# Refining a nanobody against a DUF4879 protein

The target is a DUF4879 domain-containing protein from Chromobacteriaceae. Its site combines a helix near the C-terminus with neighbouring strands and loops.

Target sequence: MKKKIAFYFALSFVVIHNAQAEDGDWIFVTRKVESPVVERAMAMAEAMRPSDDFMSQGKWAHAPLRDIPGGGEGYYALKQSGSIVKMGKGRIAYIATFKHINGSDESLGRYFVETKDCNRKKGRVWFGDVEGNANGNWGSFAIGDNTMNSHIAGILCNSYALTKNNKN

The binder is a 119-residue nanobody, numbered sequentially rather than by an antibody scheme.

Starting sequence: QVQLAETGGGLVQPGGARTLSCAASESIAFFYAMGWYRQAPGKPRELVAEIKRDGRTNYGDSLKGRFTISRDNAANTVNLQMNNLAPEDTALYYCNAKLLTLRGVIDYWGQGTQVTVSS

Backbone model:
Amino acid sequence: MKKKIAFYFALSFVVIHNAQAEDGDWIFVTRKVESPVVERAMAMAEAMRPSDDFMSQGKWAHAPLRDIPGGGEGYYALKQSGSIVKMGKGRIAYIATFKHINGSDESLGRYFVETKDCNRKKGRVWFGDVEGNANGNWGSFAIGDNTMNSHIAGILCNSYALTKNNKN
Amino acid sequence: QVQLAETGGGLVQPGGARTLSCAASESIAFFYAMGWYRQAPGKPRELVAEIKRDGRTNYGDSLKGRFTISRDNAANTVNLQMNNLAPEDTALYYCNAKLLTLRGVIDYWGQGTQVTVSS
């Protein structure tokens, strides 16, 4: 019993306390909403009721990528990868490592928001490469609009707020 | 500091209905999920209903169909409609909000509002 729990616990505590957290180092951020047929099938498999917002085409969801036929498209964030960086001229940003999955393709990047945009709850999220170079690759966000950009900016801004509180 | 304030508790007759409301000191759009939990005397706290930022909902066992959770972004509240209340629904009802961060999920709790179902 205890050894089986330790197997499931290699699944479970970092395990894996649920199967989707197997590697433990990644936090699911968002995924692209699939067709209504696929979304309903996944919701039924998870014993959840889909909502109109969840079923709306072009929206982004807070549901894991697992069990999507073909792999789907979504983003994960690396735990504890966040830091404050200076952008020059007194501007500061919060940056973290993200994994973008699209079907079988994976890519890593370092995405960031200026902290003033976190305070304003809207602005730009920047999609840098693994070295943080965004080269003009940004998207607008407003917290609460349920877009890819707002989900990515949201976890960045939430995490920045924790670092401010810890400095006190 | 995130603060959550519950309203709408009180005494209700069996078969009655009641709406609980939770107001947050921060925009509810920041939370990954918000919901309601309840605890009756001598029992563990249990999930009643949860709504995620994308609108997906989850309900405690045997509560689905009687209880409905909804989010009002304009009022910045999360509401629980409770129908066909029975004495076993008597409990202290707590609002919960979950913040998704790079350090994991952080839970915030309200003080709770009492719902008492009696004739």
């Amino acid at each position: 019993m205890k050894k089986k729990i330790a197997f499931y616990f290699a699944l479970s505590f970092v395990v894996i306390h649920n199967a989707q957290a197997e590697d433990g180092d990644w936090i699911f951020v968002t995924r692209k909403v699939e067709s209504p047929v696929v979304e309903r099938a996944m919701a039924m498999a998870e014993a959840m009721r889909p909502s109109d917002d969840f079923m709306s085409q072009g929206k982004w969801a807070h549901a894991p990528l697992r069990d999507i036929p073909g792999g789907g498209e979504g983003y994960y964030a690396l735990k504890q990868s966040g830091s404050i960086v200076k952008m020059g001229k007194g501007r500061i940003a919060y940056i973290a490592t993200f994994k973008h999955i699209n079907g079988s393709d994976e890519s890593l990047g370092r995405y960031f928001v200026e902290t003033k945009d976190c305070n304003r709850k809207k602005g730009r999220v920047w999609f840098g490469d693994v070295e943080g170079n965004a080269n003009g690759n940004w998207g607008s966000f407003a917290i609460g609009d349920n877009t890819m950009n707002s989900h990515i900016a949201g976890i960045l801004c939430n995490s920045y707020a924790l670092t401010k509180n810890n400095k006190n | 500091q995130v603060q959550l304030a519950e309203t709408g508790g009180g005494l209700v007759q069996p078969g009655g209905a009641r709406t609980l409301s939770c107001a947050a000191s921060e925009s509810i759009a920041f939370f990954y999920a918000m919901g309601w939990y309840r605890q009756a005397p001598g029992k563990p706290r249990e999930l009643v209903a949860e709504i995620k930022r994308d609108g997906r909902t989850n309900y405690g066992d045997s509560l689905k169909g009687r209880f409905t959770i909804s989010r009002d972004n304009a009022a910045n509240t999360v509401n629980l409609q409770m129908n066909n209340l029975a004495p076993e629904d008597t409990a202290l009802y707590y609002c919960n909000a979950k913040l998704l961060t790079l350090r994991g999920v952080i839970d915030y709790w309200g003080q709770g509002t009492q719902v008492t179902v009696s004739s």

All structures and binding changes described here are computational predictions, not experimental observations.

At the start, the binder's CDR3 lies along the target helix bearing Ile155, Asn158, Ser159 and Leu162. CDR1 rests on target Lys121 and Ile143, while CDR2 reaches target His151 and the stretch from Glu46 to Ala63. Each step makes replacements in the best design so far, the parent, and is compared with it.

## 1. S27R

In the S27R variant, predicted recognition of the target is far poorer. Ser27, in CDR1, only grazes target Lys121, and with arginine there the binder cannot be placed reliably. A long positive side chain beside a lysine may be repelled.

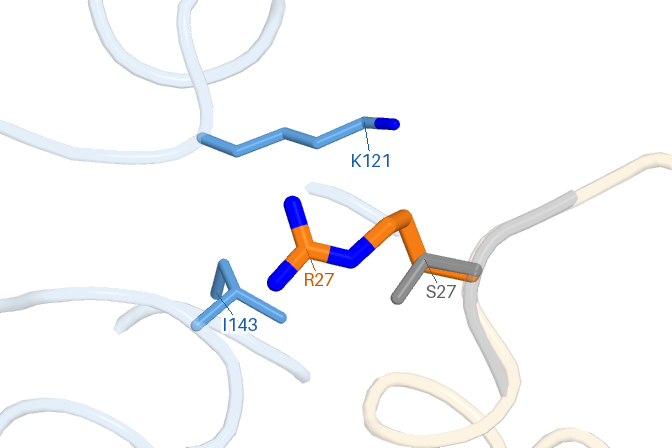
S27R laid onto the parent's pose, with the old side chain gray, the new one orange, and target Lys121 and Ile143 blue. Each close-up shows one of several predicted models, with close polar atoms joined by dashes; the description keeps to bonds found in a majority of the models.

## 2. T101Y

In the T101Y variant, the modelled bond with the target is much weaker than in the parent. Thr101 of CDR3 sits against target Asn158 and Leu162, whereas the variant has no convincing binding position. The ring is probably too bulky for a spot so close to the helix.

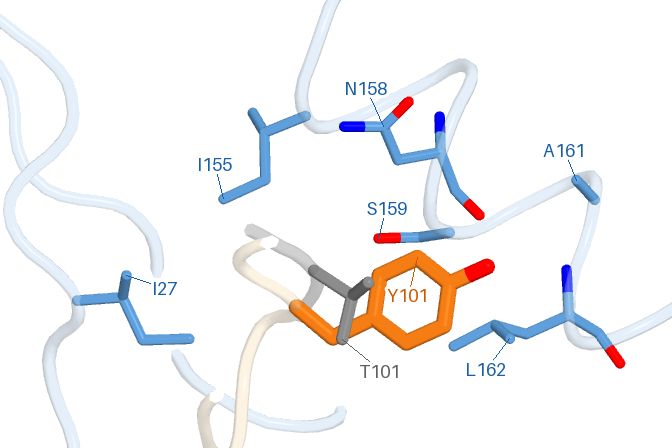
T101Y laid onto the parent's pose, beside target Asn158, Ser159 and Leu162.

## 3. D54N/L102Y

With D54N/L102Y, predicted binding appears greatly diminished. In the parent, CDR2's Asp54 touches target Ala61 and hydrogen-bonds to the His62 backbone. CDR3's Leu102 nestles among target Ala96, Ile155 and Ser159, its backbone bonding to Gln80 and Ser159. The variant's placement is uncertain. Tyrosine may overfill the leucine's niche, but either replacement could be responsible.

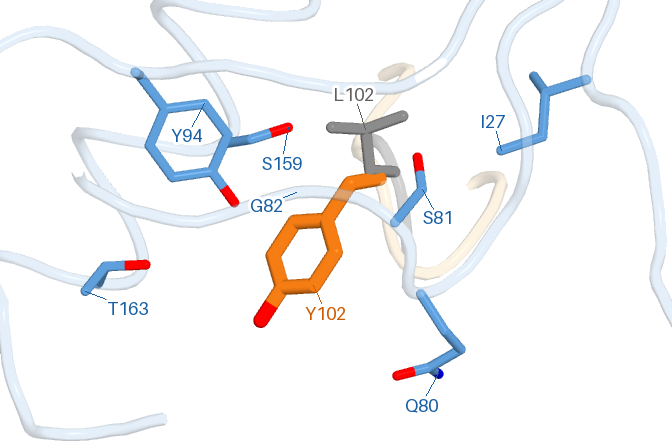
L102Y among target Gln80, Tyr94 and Ser159.

## 4. L99E

Following L99E, computed binding is sharply reduced. Leu99 of CDR3 leans on target Asn158, and with glutamate no dependable complex emerges. The likely cost is partly burying a carboxylate where a nonpolar side chain covered the helix.

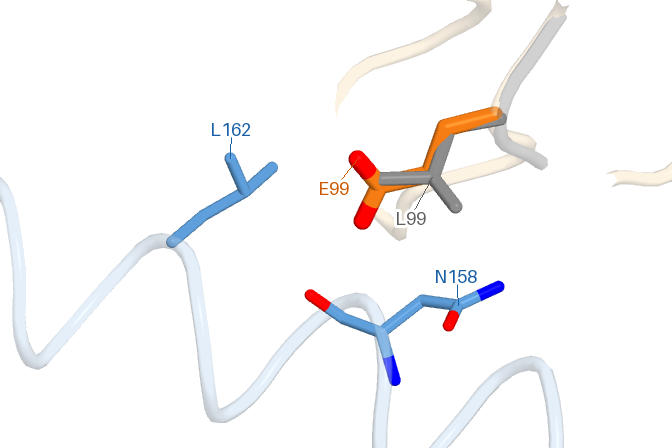
L99E laid onto the parent's pose, near target Asn158 and Leu162.

## 5. T57V/L100E

The T57V/L100E variant is predicted to recognise the target far less well. CDR2's Thr57 merely brushes target Met48 and Arg49, while CDR3's Leu100 lies on target Ile27 and Ile155. The variant yields no trustworthy structure. A charge against two isoleucines is the natural suspect, although it is not tested alone.

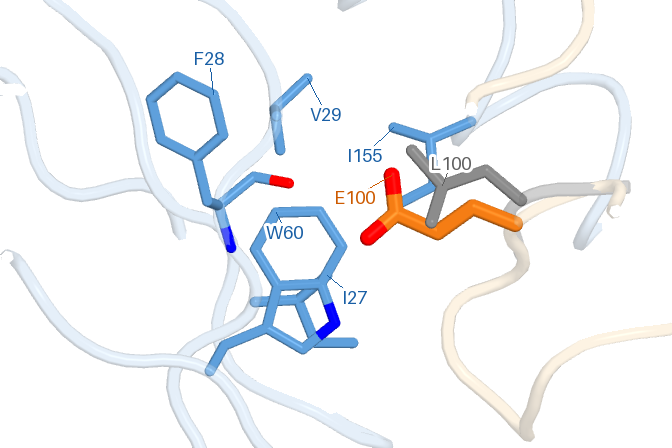
L100E beside target Ile27, Trp60 and Ile155.

## 6. G55T/L99F

For G55T/L99F, the computed association is weaker than the parent's. In CDR2, Gly55 skims target Ser51, but threonine finds no lasting partner. In CDR3, phenylalanine keeps the leucine's contact with target Asn158. The binder shifts, moving its Ala29 from target Ile143 to Gly144 and bonding its Arg53 to the target's Val29 backbone. These contacts do not clearly explain the loss.

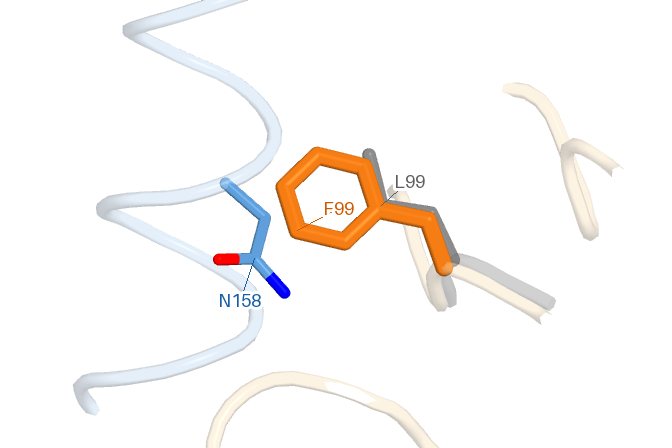
L99F next to target Asn158.

## 7. L100P/L102G

In the presence of L100P/L102G, modelled binding appears severely diminished. Both CDR3 leucines that cover target Ile155 are gone, and the binder's position becomes unclear. Proline constrains the backbone and glycine loosens it, so the loop may lose its shape along with its hydrophobic surface.

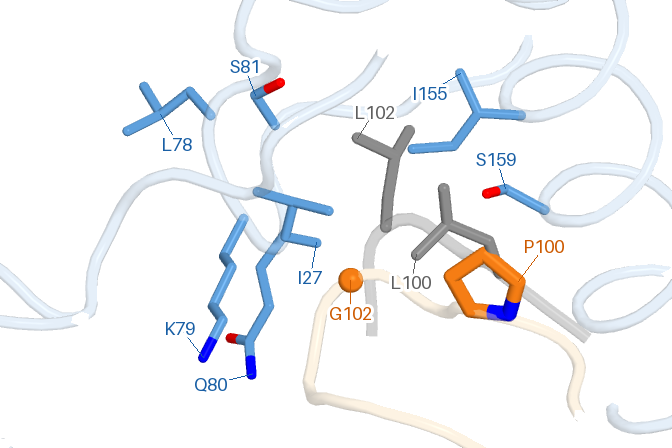
L100P/L102G laid onto the parent's pose, with target Ile27, Gln80 and Ile155.

## 8. R56M/G104T

After R56M/G104T, predicted binding drops steeply. CDR2's Arg56 forms a salt bridge with target Glu46 and lies against Met48, Phe54 and Ala63, while CDR3's Gly104 just reaches target Ile27. No reliable arrangement is found for the variant. The lost charge pair, crowding by threonine or both could contribute. The starting design is still the parent.

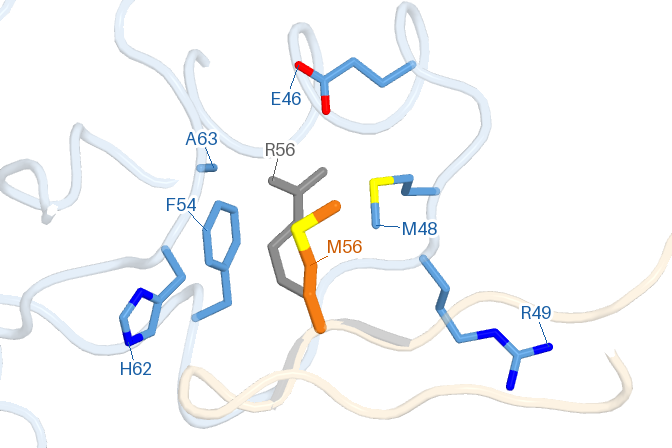
R56M laid onto the parent's pose, among target Glu46, Met48 and Phe54.

## 9. R103E

In the R103E variant, predicted recognition is better, and it becomes the parent. CDR3's Arg103 hardly meets target Leu162 and Asn166, whereas glutamate settles against Leu162. As the binder shifts, its Arg53 gains hydrogen bonds to the target's Val29 backbone and, through its own backbone, to target Asn146. Binder Ala29 trades target Ile143 for Gly144, and binder Phe30 leaves target Lys121. The benefit may come from this reseating as much as from the glutamate's own contact.

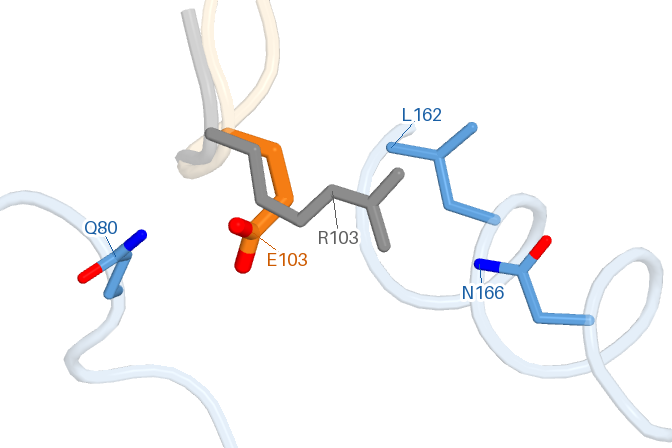
R103E with target Gln80, Leu162 and Asn166.

## 10. L100T

With L100T, the bond is expected to be weaker than in the parent. Threonine keeps this CDR3 position's contact with target Ile155 and its backbone bond to Asn158, but no longer reaches Ile27. The binder moves, and its Arg53 exchanges both new hydrogen bonds for one to target His151. Leucine's nonpolar length seems necessary to span the two isoleucines.

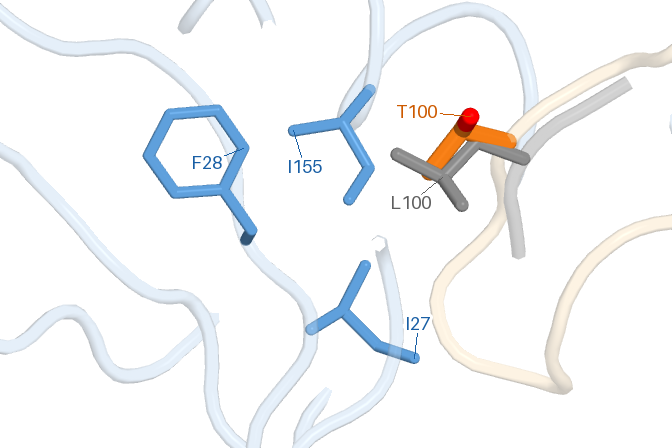
L100T with the parent laid onto the new pose, near target Ile27, Phe28 and Ile155.

## 11. R53K

With R53K present, computed binding appears diminished. Lysine at this CDR2 position still rests on target His151, but the pose shifts and the bonds to target Val29 and Asn146 disappear. Since the charge is conserved, the reach and multiple hydrogen-bond donors of arginine probably make the difference.

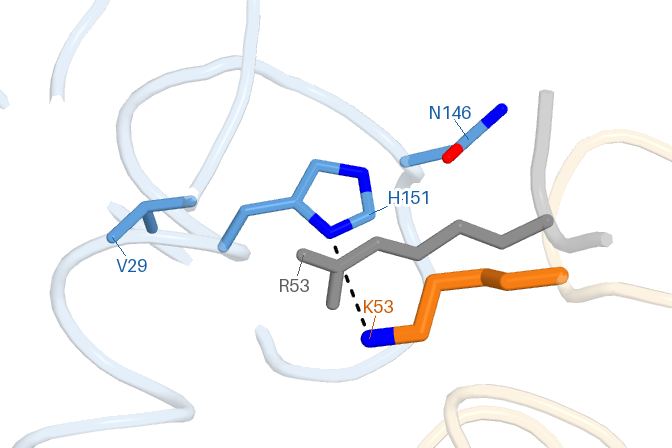
R53K beside target Val29, Asn146 and His151.

## 12. Y32E/L102N

Following Y32E/L102N, predicted binding is reduced. CDR1's Tyr32 lies on target Trp60 in this parent, while glutamate only skirts target Phe54 and His151. In CDR3, Asn102 keeps the backbone bond to target Ser159 and bonds to the Leu78 backbone, but loses the leucine's packing and its pairing with Gln80. The shifted binder regains CDR1 contacts, while its Arg53 loses both hydrogen bonds. A polar bond may be poor compensation for hydrophobic packing, though the two replacements cannot be separated.

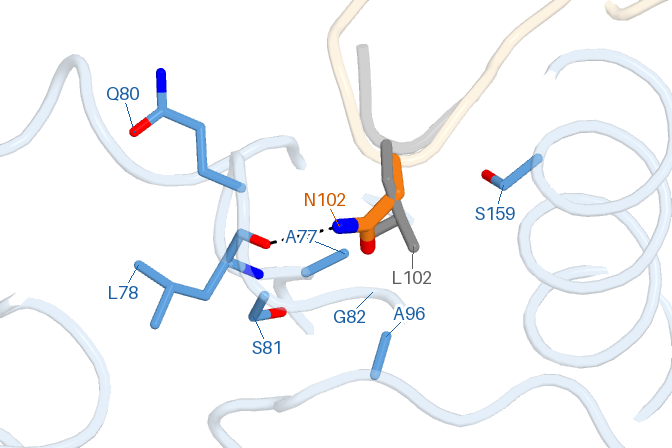
L102N among target Leu78, Gln80, Ala96 and Ser159.

## 13. R53S

In the R53S variant, modelled recognition is poorer. The pose changes, and the short serine in CDR2 scarcely reaches target Asn146 and His151, with no bond to Val29. Together with the lysine result, this suggests that neither polarity nor charge alone can stand in for arginine.

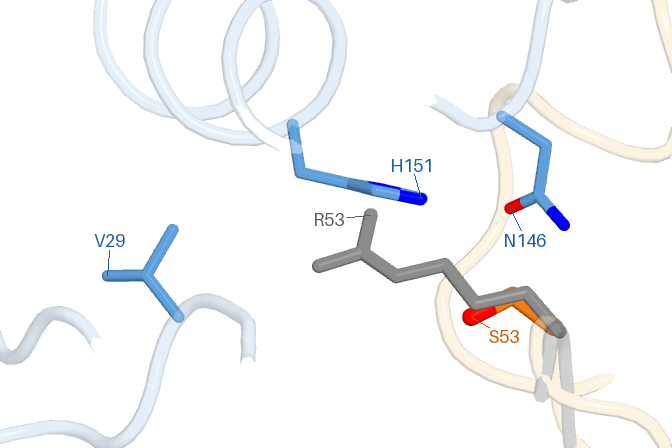
R53S beside target Val29, Asn146 and His151.

## 14. T101I/V105Q

In the T101I/V105Q variant, the predicted bond is far weaker than in the parent. Within CDR3, Ile101 keeps threonine's contacts and adds target Ser159, while Gln105 gives up valine's packing on target Trp60 for a glancing contact with Glu22. The binder shifts, and its Arg53 again swaps target Val29 and Asn146 for a bond to His151. Extra bulk at 101 or polarity at 105 could be unseating the loop.

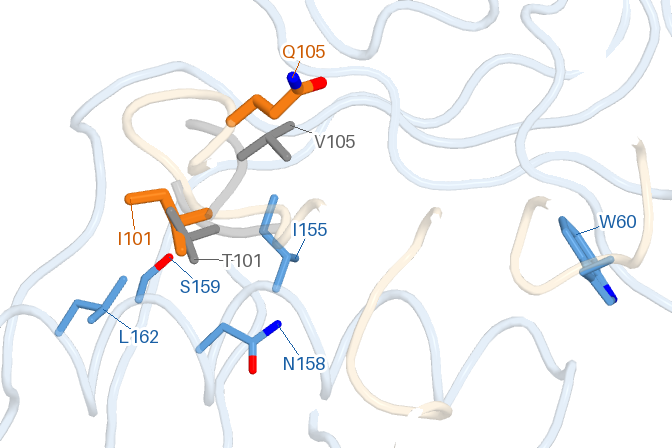
T101I/V105Q with target Trp60, Asn158, Ser159 and Leu162.

## 15. Y32I/E50K

In the presence of Y32I/E50K, predicted binding appears enhanced, and both replacements are carried forward. CDR1's Ile32 meets target Met55, where tyrosine had Trp60. CDR2's Glu50 has no steady partner, but lysine forms a salt bridge with target Asp52. In the adjusted pose, CDR1 recovers target Ile143 and Lys121, binder Glu103 leaves target Leu162 to hydrogen-bond with Gln80, and binder Arg53 releases target Asn146. Both the nonpolar fit and the charge reversal near an aspartate plausibly help.

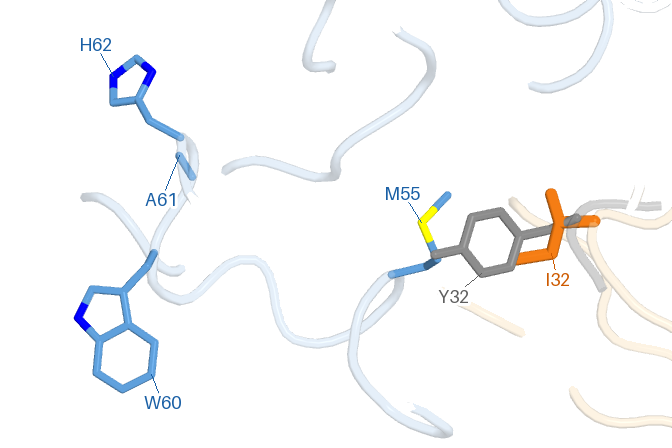
Y32I near target Met55, Trp60 and His62.

## 16. K52L/R56S

Following K52L/R56S, computed binding is enhanced, and the pair is kept. In the parent, CDR2's Lys52 and Arg56 both form salt bridges with target Glu46, but Arg56, lying on target Ala43, also comes close to target Arg31. Now Leu52 lightly touches target Met55, Ser56 has no stable contact, and binder Lys98 comes to rest on Met55. Relief of like-charge repulsion may outweigh the lost salt bridges, though neither replacement is isolated.

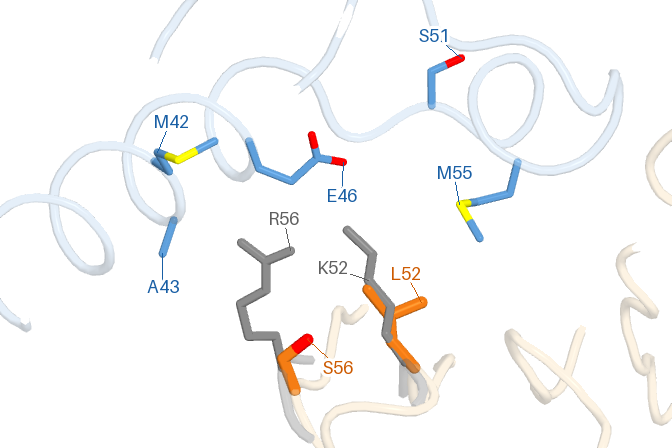
K52L/R56S with target Ala43, Glu46 and Met55.

## What this target wants

The best design is Y32I/E50K/K52L/R56S/R103E. It is predicted to bind far better than the start, with a confidently modelled interface.

Final sequence: QVQLAETGGGLVQPGGARTLSCAASESIAFFIAMGWYRQAPGKPRELVAKILRDGSTNYGDSLKGRFTISRDNAANTVNLQMNNLAPEDTALYYCNAKLLTLEGVIDYWGQGTQVTVSS

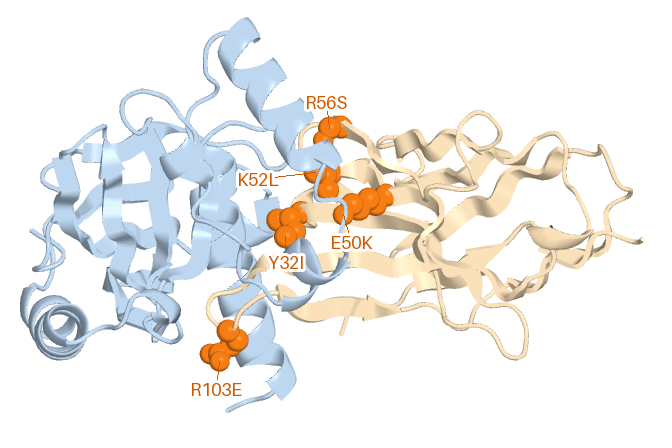
The final complex, with the target pale blue, the binder pale orange and the side chains changed from the start as orange spheres.

The predictions favor a largely hydrophobic CDR3 along the target helix. Binder Leu100 spans target Ile27 and Ile155, and binder Leu102 fits among target Ala96, Ile155 and Ser159, both secured by backbone hydrogen bonds. Around them, the preferred binder residues are leucine at 99, a compact threonine at 101 and glutamate at 103, facing target Gln80.

Outside CDR3, they favor arginine at binder position 53, reaching the target's Val29 backbone, while binder Ala29 and Phe30 cover target Ile143. Target Met55 takes packing from binder Ile32 and Lys98. Lysine at 50 and neutral residues at 52 and 56 belong to favored pairs, although in the final model target Asp52 is engaged by the binder's framework Tyr37 rather than Lys50.

The predictions argue against arginine at binder position 27, glutamate at 99, an aromatic ring at 101 and shorter substitutes for Arg53. Every variant that disturbs binder Leu100 or Leu102 also fares worse, so the modelled gains come from preserving that core and tuning charge and packing around it.